Substitutions in an antibody Fv against a bacterial RelE/ParE family toxin

Target, a toxin from a type II toxin-antitoxin system: MARQQIQITLGVRFFRTARGNEPVREWLNALGQIERRVIGEEIKTVQLGWPLGMPLVRKMSADLWEIRVMMPRRSARVLFTIVGDTMVLLHAFFKQSQTTPSDDLDVSVARLKALKRAI

Starting Fv: VH: EVQLVESGGGLVKPGGSLRLSCAASGFSDDYFIEHWVRQAPGKGLEWVSSIFSDDGETYYADSVKGRFTISRDNSGNSLFLQMNSLRVEDTAVYYCARSVYVRNRNGELSLKINWGQGTLVTVSS VL: QSVLTQTPSASGTPGQRVTISCSGSRSNIGRDFVYWFQQFPGAAPQLLIYRDNKRASGVPARFSGSKSDTSASLAISGLRSEDEAHYYCAAWDGSGSSLVFGGGTKVTVL

Structure prediction before any mutation:
Amino acid sequence: MARQQIQITLGVRFFRTARGNEPVREWLNALGQIERRVIGEEIKTVQLGWPLGMPLVRKMSADLWEIRVMMPRRSARVLFTIVGDTMVLLHAFFKQSQTTPSDDLDVSVARLKALKRAI
Amino acid sequence: EVQLVESGGGLVKPGGSLRLSCAASGFSDDYFIEHWVRQAPGKGLEWVSSIFSDDGETYYADSVKGRFTISRDNSGNSLFLQMNSLRVEDTAVYYCARSVYVRNRNGELSLKINWGQGTLVTVSS
Amino acid sequence: QSVLTQTPSASGTPGQRVTISCSGSRSNIGRDFVYWFQQFPGAAPQLLIYRDNKRASGVPARFSGSKSDTSASLAISGLRSEDEAHYYCAAWDGSGSSLVFGGGTKVTVL
Repeated sequence: MARQQIQITLGVRFFRTARGNEPVREWLNALGQIERRVIGEEIKTVQLGWPLGMPLVRKMSADLWEIRVMMPRRSARVLFTIVGDTMVLLHAFFKQSQTTPSDDLDVSVARLKALKRAI
Repeated sequence: EVQLVESGGGLVKPGGSLRLSCAASGFSDDYFIEHWVRQAPGKGLEWVSSIFSDDGETYYADSVKGRFTISRDNSGNSLFLQMNSLRVEDTAVYYCARSVYVRNRNGELSLKINWGQGTLVTVSS
Repeated sequence: QSVLTQTPSASGTPGQRVTISCSGSRSNIGRDFVYWFQQFPGAAPQLLIYRDNKRASGVPARFSGSKSDTSASLAISGLRSEDEAHYYCAAWDGSGSSLVFGGGTKVTVL
């Protein structure tokens, strides 16, 4: 079998704050069933098909990626990093057309730094 | 299969305006990015602008910022480029392109990029 | 001119191997995927390689891509006359806010 590229199946974990809550899990659990299923299916697509790039996944910085999820009424973003073979979900939010979410990027970067310090 | 057809090119004087269109045939629910890429006569490819299908987020090359506007009409499945304050160096064939991941029968993702055949814009006194 | 630097031309005889180089920076090739496009005279470009080294659908196995640090290469083994074309590398730059191309390489089959 020729090995030009190794595709791996990623595990998935939720980022956990110092207080023990998991913001992305809570965000997903607050959604209606349809949106939760669509977003969950896209996360699974990335787990099974990694590595991926545009248009599905945007690389934001060295250790930060964004999954882009299109849904009927709005689009979602899920920010994540990779630790070993595990995709760690850092932050999630809805993006309106033409909105540039600097606050959401800042939250994601802060959580990435906290994660790296806890290793 | 999606096919893209550009139109709206032509001859225009410096400082003038043109609006390019790119009509897509075929229907797709997949998330995609569309692009304008230009090629001056005898020269290489130059990215101009991109628009994301899900939220309409846009990006522009520095050489066209403030002068060009990319947009979409989702109902008509069409991409546009409004070009204002045209300069001689904007002379090129303009291609539209669409990037999309498609699934094969095994569920494996592959990237597909469809291109139009281009429309010529000539900016000349 | 072009953000990515390519050798302007390359040539070989049928059956030979031709390698095309593409040099970028840490803001593009050094952090994001490389794409390769093939363009025949008078035609639109077509995707050849994505994700650094994965062939697009229908692309023959004699085309291969590789990347090291901030540079990428396209190799064409078993060169054929139909491979005579221009080849362009590309990559996302600036955290995916722009797309950059190389200046192109004309491959001539002798």

The site centered on a largely hydrophobic target loop, Pro51 to Leu56. It also took in helical residues such as Glu42 and Thr45, and a basic patch of Arg58, Arg68, Arg77 and Lys95. All structures here were modeled, so read every effect on binding as a prediction rather than a measurement. Numbering is sequential along each chain, and "the baseline" means the best design up to that point.

1. The heavy-chain Tyr31Leu/Phe52Glu variant was predicted to bind more avidly than the starting Fv, and became the baseline. Leu31 kept the tyrosine's packing against target Pro55, Leu56 and Arg68 but lost its hydrogen bond to Arg68. Glu52 still touched target Met54, and traded packing on Arg68 for salt bridges with Arg68 and Arg77. That charge pairing plausibly helped, although neither substitution was tested alone.

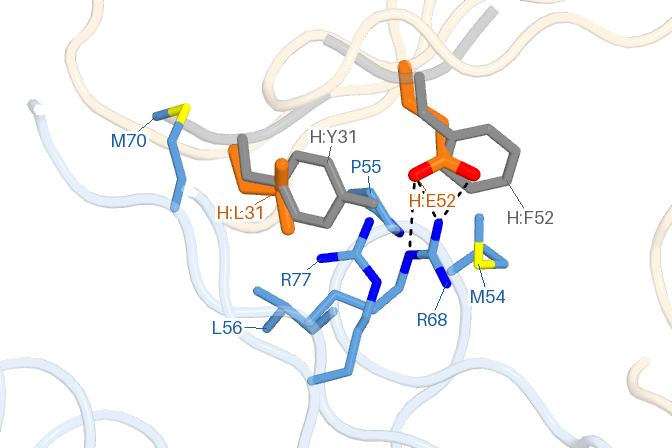
Heavy-chain Tyr31Leu/Phe52Glu, with old side chains gray, new ones orange, and target residues, including Pro55, Arg68 and Arg77, blue. Here and below, any dashes link polar atoms that lie close in one sampled model; the description keeps to bonds found in a majority of the models.

2. Computationally, the design carrying light-chain Arg31Lys bound comparably to the baseline, and was not kept. Both residues hydrogen-bonded to target Lys59 through the backbone, which needs no particular side chain. The lysine's added packing there brought no evident benefit.

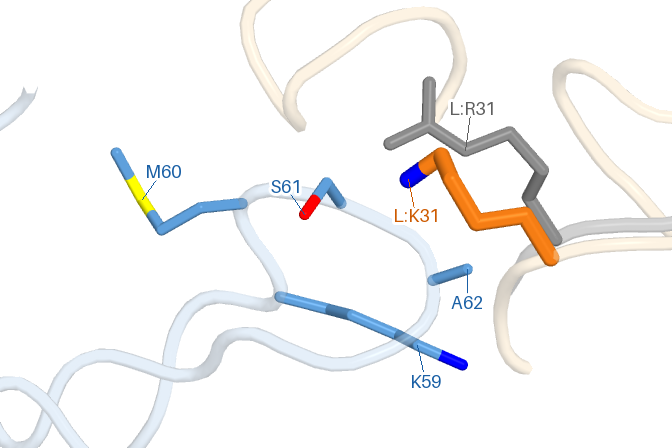
Light-chain Arg31Lys beside target Lys59, Met60 and Ser61.

3. The light-chain Asp32Arg/Lys54Gln variant was modeled as a far weaker binder than the baseline. Asp32 had only grazed target Lys59, and Lys54 had no consistent contact. An arginine near that target lysine may have been repelled, but the variant could not be placed reliably, so this remained a guess.

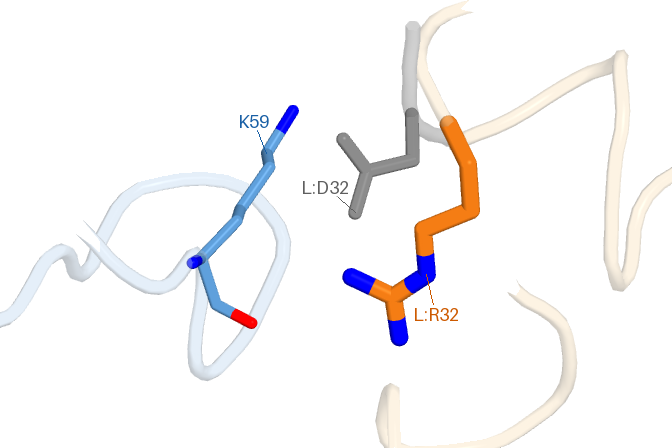
Light-chain Asp32Arg overlaid on the baseline pose, near target Lys59.

4. Predicted binding after heavy-chain Phe32Ala remained comparable, and the baseline stood. Either residue only brushed target Pro55, suggesting that the ring contributed little to the interface.

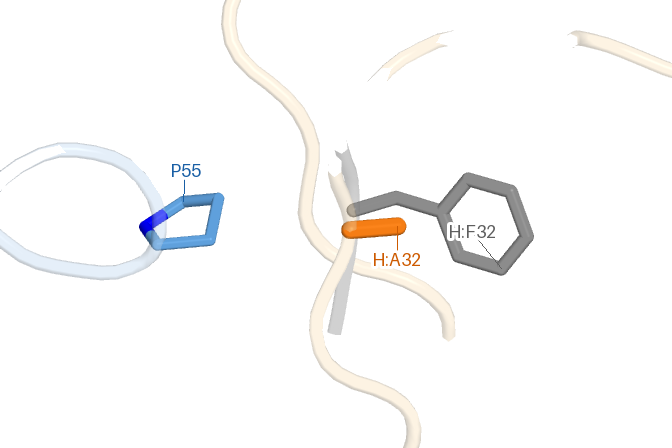
Heavy-chain Phe32Ala near target Pro55.

5. The expected effect of heavy-chain Ser99Gly/Tyr101Asp was weaker binding. Position 99 stayed marginal. Tyr101 had rested against target Leu52, Pro55 and Leu56 and hydrogen-bonded to the Gly53 backbone. Asp101 bonded to the target Leu56 backbone instead and packed only on Pro55. A short, charged side chain was probably a poor cover for this greasy loop.

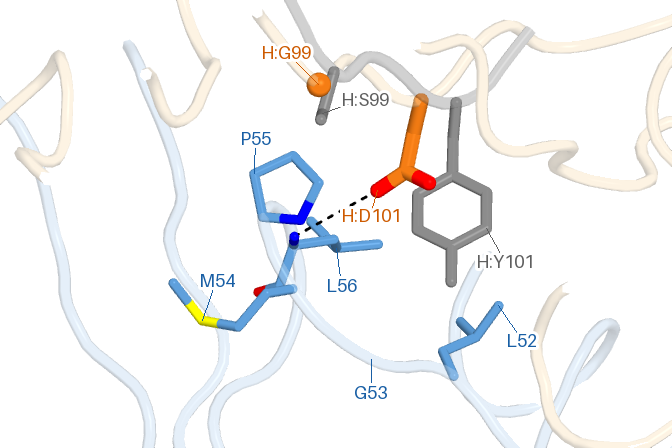
Heavy-chain Ser99Gly/Tyr101Asp at the target loop from Leu52 to Leu56.

6. The light-chain Asp32Glu/Asn53Leu variant was predicted to bind far less avidly than the baseline. Position 32 still scarcely reached target Lys59, Leu53 turned a glancing contact with target Gln5 into packing, and light-chain Trp92 lost its contact with target Met54. These modest changes did not readily explain so large a drop.

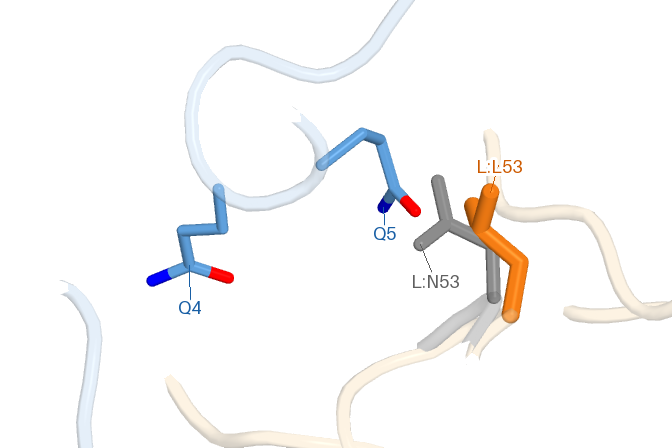
Light-chain Asn53Leu beside target Gln4 and Gln5.

7. Computationally, the design carrying heavy-chain Leu31Glu bound very unfavorably compared with the baseline. Leu31 had nestled against target Pro55, Leu56 and Arg68, whereas the variant gave no trustworthy pose. Despite the nearby arginine, this partly nonpolar spot probably could not repay the cost of stripping water from a carboxylate.

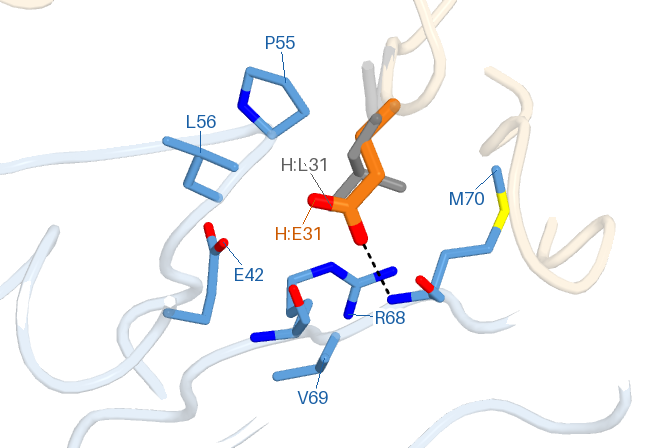
Heavy-chain Leu31Glu among target Glu42, Pro55, Leu56, Arg68 and Met70.

8. Heavy-chain Tyr101Asn/light-chain Asn53Asp, set against the baseline, gave a weaker predicted binder. Of the tyrosine's target contacts, Asn101 kept only Pro55, while Asp53 lost the faint contact with target Gln4 and Gln5. Heavy-chain Leu31 also came away from target Leu56, and light-chain Arg51 stopped packing on target Pro51. As in design 5, reduced coverage of the loop was a plausible cause.

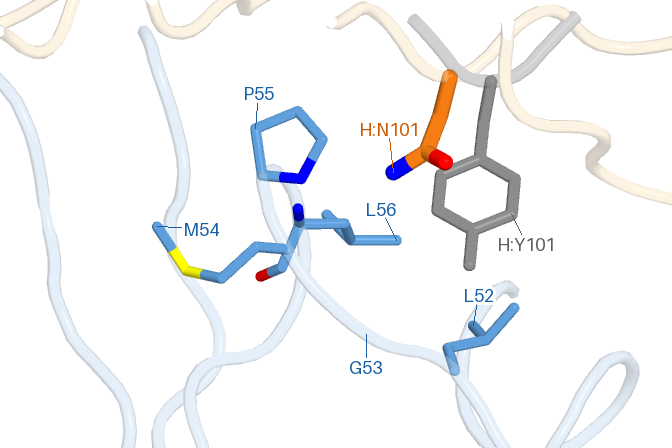
Heavy-chain Tyr101Asn with target Leu52, Gly53, Pro55 and Leu56.

9. The expected effect of heavy-chain Leu109Gly/light-chain Arg51Tyr was stronger binding, and both were carried forward. Gly109 gave up the leucine's contact with target Leu52. Arg51 had packed on target Pro51 and bonded to its backbone; Tyr51 instead lay against target Leu52 and Gly53 and hydrogen-bonded to the Gly53 and Met54 backbones. Heavy-chain Tyr101 traded its contacts with target Gly53 and Pro55 for Thr45. The new ring may have suited a loop offering both nonpolar surface and exposed backbone, but the two effects were not separated.

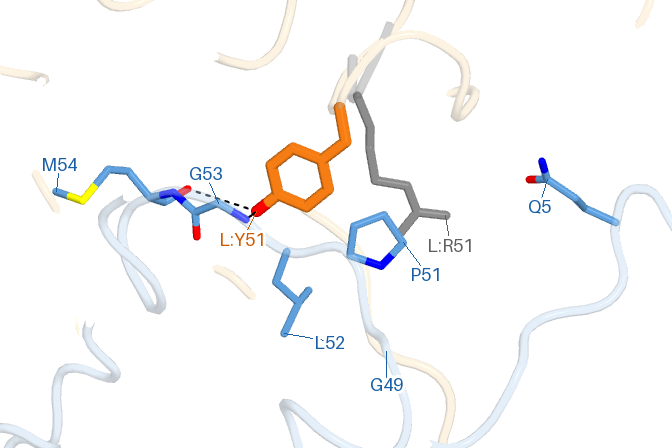
Light-chain Arg51Tyr beside target Pro51, Leu52, Gly53 and Met54.

10. Modeled binding after heavy-chain Leu31Phe improved, giving a new baseline. Leu31 had by then been touching target Pro55, Leu56, Arg68 and Met70, and Phe31 kept all but Leu56. A flat ring may have fitted those surfaces better. Elsewhere, heavy-chain Glu52 took over from Asp55 in pairing with target Arg77, and heavy-chain Leu111 reached target Pro55, although heavy-chain Asp30 drew near the like-charged target Glu42.

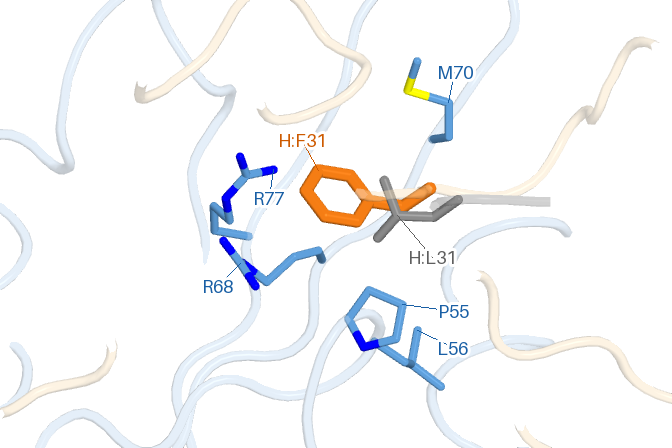
Heavy-chain Leu31Phe among target Pro55, Leu56, Arg68 and Met70.

11. The heavy-chain Gly107Ser variant was predicted to bind about as well as the baseline, and was not kept. Both residues merely skimmed target Leu48. Heavy-chain Leu111 lost its contact with target Pro55 at no apparent cost.

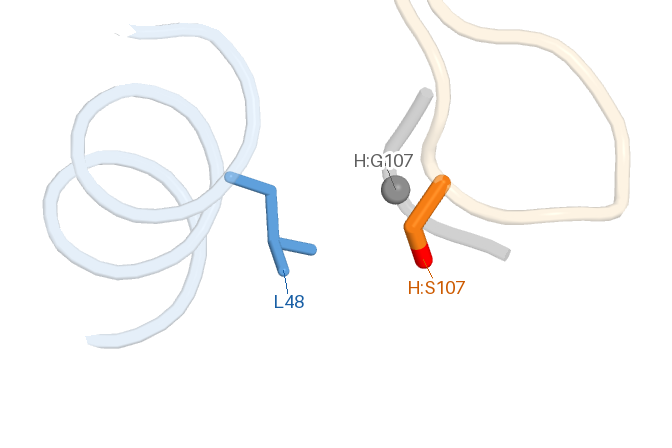
Heavy-chain Gly107Ser near target Leu48.

12. Computationally, the design carrying heavy-chain Asp54Glu/Asn106Arg bound unfavorably compared with the baseline. Glu54 still packed against target Met70 and Ser75, but lacked the aspartate's hydrogen bond to Ser75 and salt bridge with Arg77. Position 106 stayed peripheral, near target Leu48. The longer acid probably misplaced its carboxylate, though contacts elsewhere were lost too.

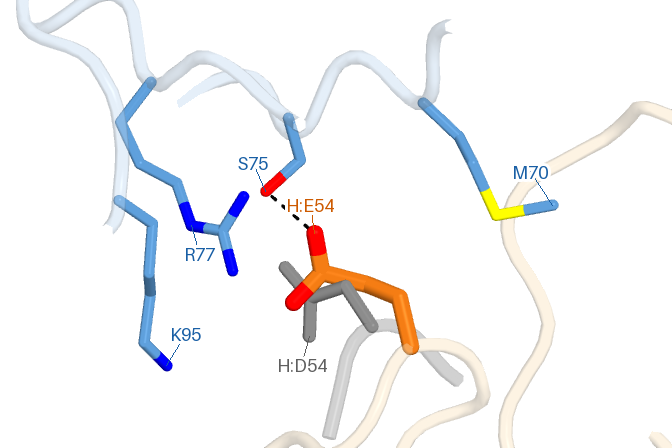
Heavy-chain Asp54Glu with target Met70, Ser75, Arg77 and Lys95.

13. The light-chain Arg31Trp/Ser95Asp variant was modeled as an equivalent binder, leaving the baseline unchanged. Trp31 kept the backbone hydrogen bond to target Lys59 and added packing along Lys59, Met60 and Ser61. Asp95 lost the serine's backbone hydrogen bond to target Arg58. Gain and loss may have canceled, or both may have mattered little.

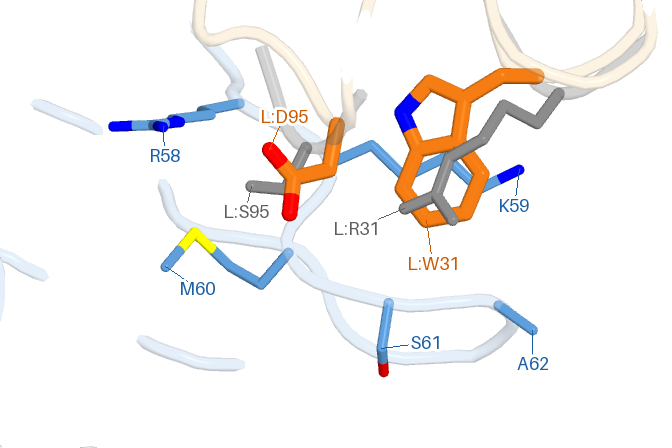
Light-chain Arg31Trp/Ser95Asp along target Arg58 to Ala62.

14. The expected effect of heavy-chain Phe32Pro/Arg103Thr was much weaker binding. Arg103 had hydrogen-bonded to target Thr45 and the Glu41 backbone, whereas Thr103 hardly reached Thr45. Pro32 gained packing on target Pro55 and Met70, but neighboring Phe31 lost target Pro55 and Arg68. Proline may have distorted its own loop while the shorter threonine released the target helix.

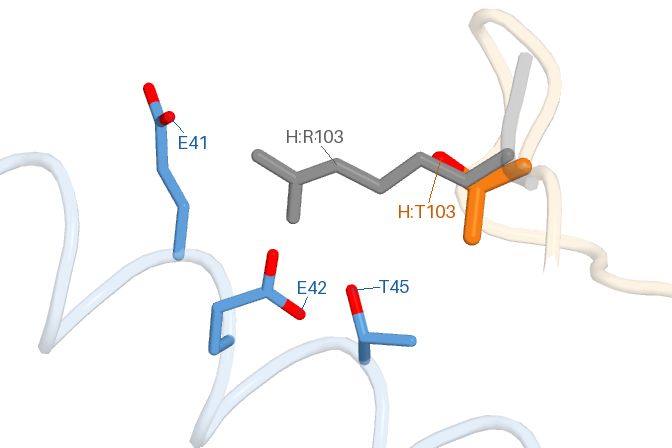
Heavy-chain Arg103Thr beside target Glu41, Glu42 and Thr45.

15. Predicted binding after heavy-chain Ile33Val remained comparable, and the baseline stood. Ile33 had touched target Met54 and Pro55, and valine kept only Pro55, so the extra carbon seemed dispensable.

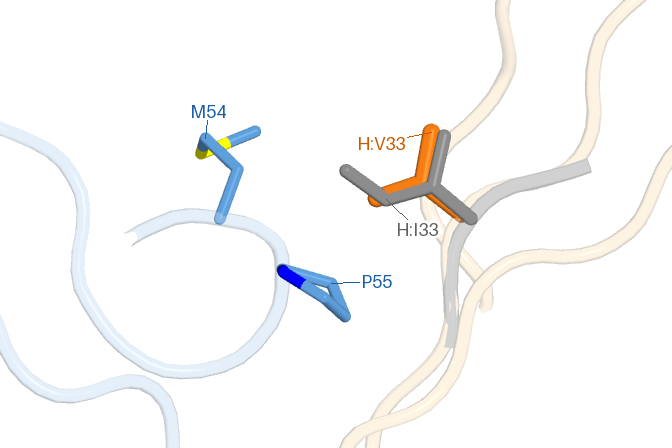
Heavy-chain Ile33Val beside target Met54 and Pro55.

The best overall was design 10, which carried heavy-chain Tyr31Phe/Phe52Glu/Leu109Gly and light-chain Arg51Tyr. It had a confidently modeled interface and was predicted to bind far better than the starting Fv.

Its sequence: VH: EVQLVESGGGLVKPGGSLRLSCAASGFSDDFFIEHWVRQAPGKGLEWVSSIESDDGETYYADSVKGRFTISRDNSGNSLFLQMNSLRVEDTAVYYCARSVYVRNRNGEGSLKINWGQGTLVTVSS VL: QSVLTQTPSASGTPGQRVTISCSGSRSNIGRDFVYWFQQFPGAAPQLLIYYDNKRASGVPARFSGSKSDTSASLAISGLRSEDEAHYYCAAWDGSGSSLVFGGGTKVTVL

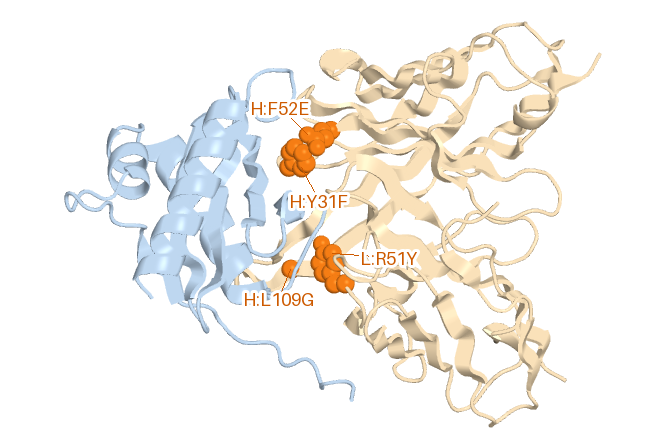
The final complex, with the target pale blue, the binder pale orange, and side chains that differ from the start as orange spheres.

For this target, the predictions favored aromatic rings around the hydrophobic loop: heavy-chain Phe31 and Tyr101, and light-chain Tyr51, alongside the untested light-chain Phe33 and Trp92. Against the basic patch they favored acids of suitable reach, heavy-chain Glu52 and Asp54, and at the helix a long hydrogen-bond donor, heavy-chain Arg103. Of these, only Phe31 was supported by a single substitution.

The predictions argued against glutamate at heavy-chain 31. With less certainty, because the substitutions came in pairs, they also disfavored small polar residues at heavy-chain 101, a longer acid at heavy-chain 54, proline at heavy-chain 32, and replacing light-chain Asp32.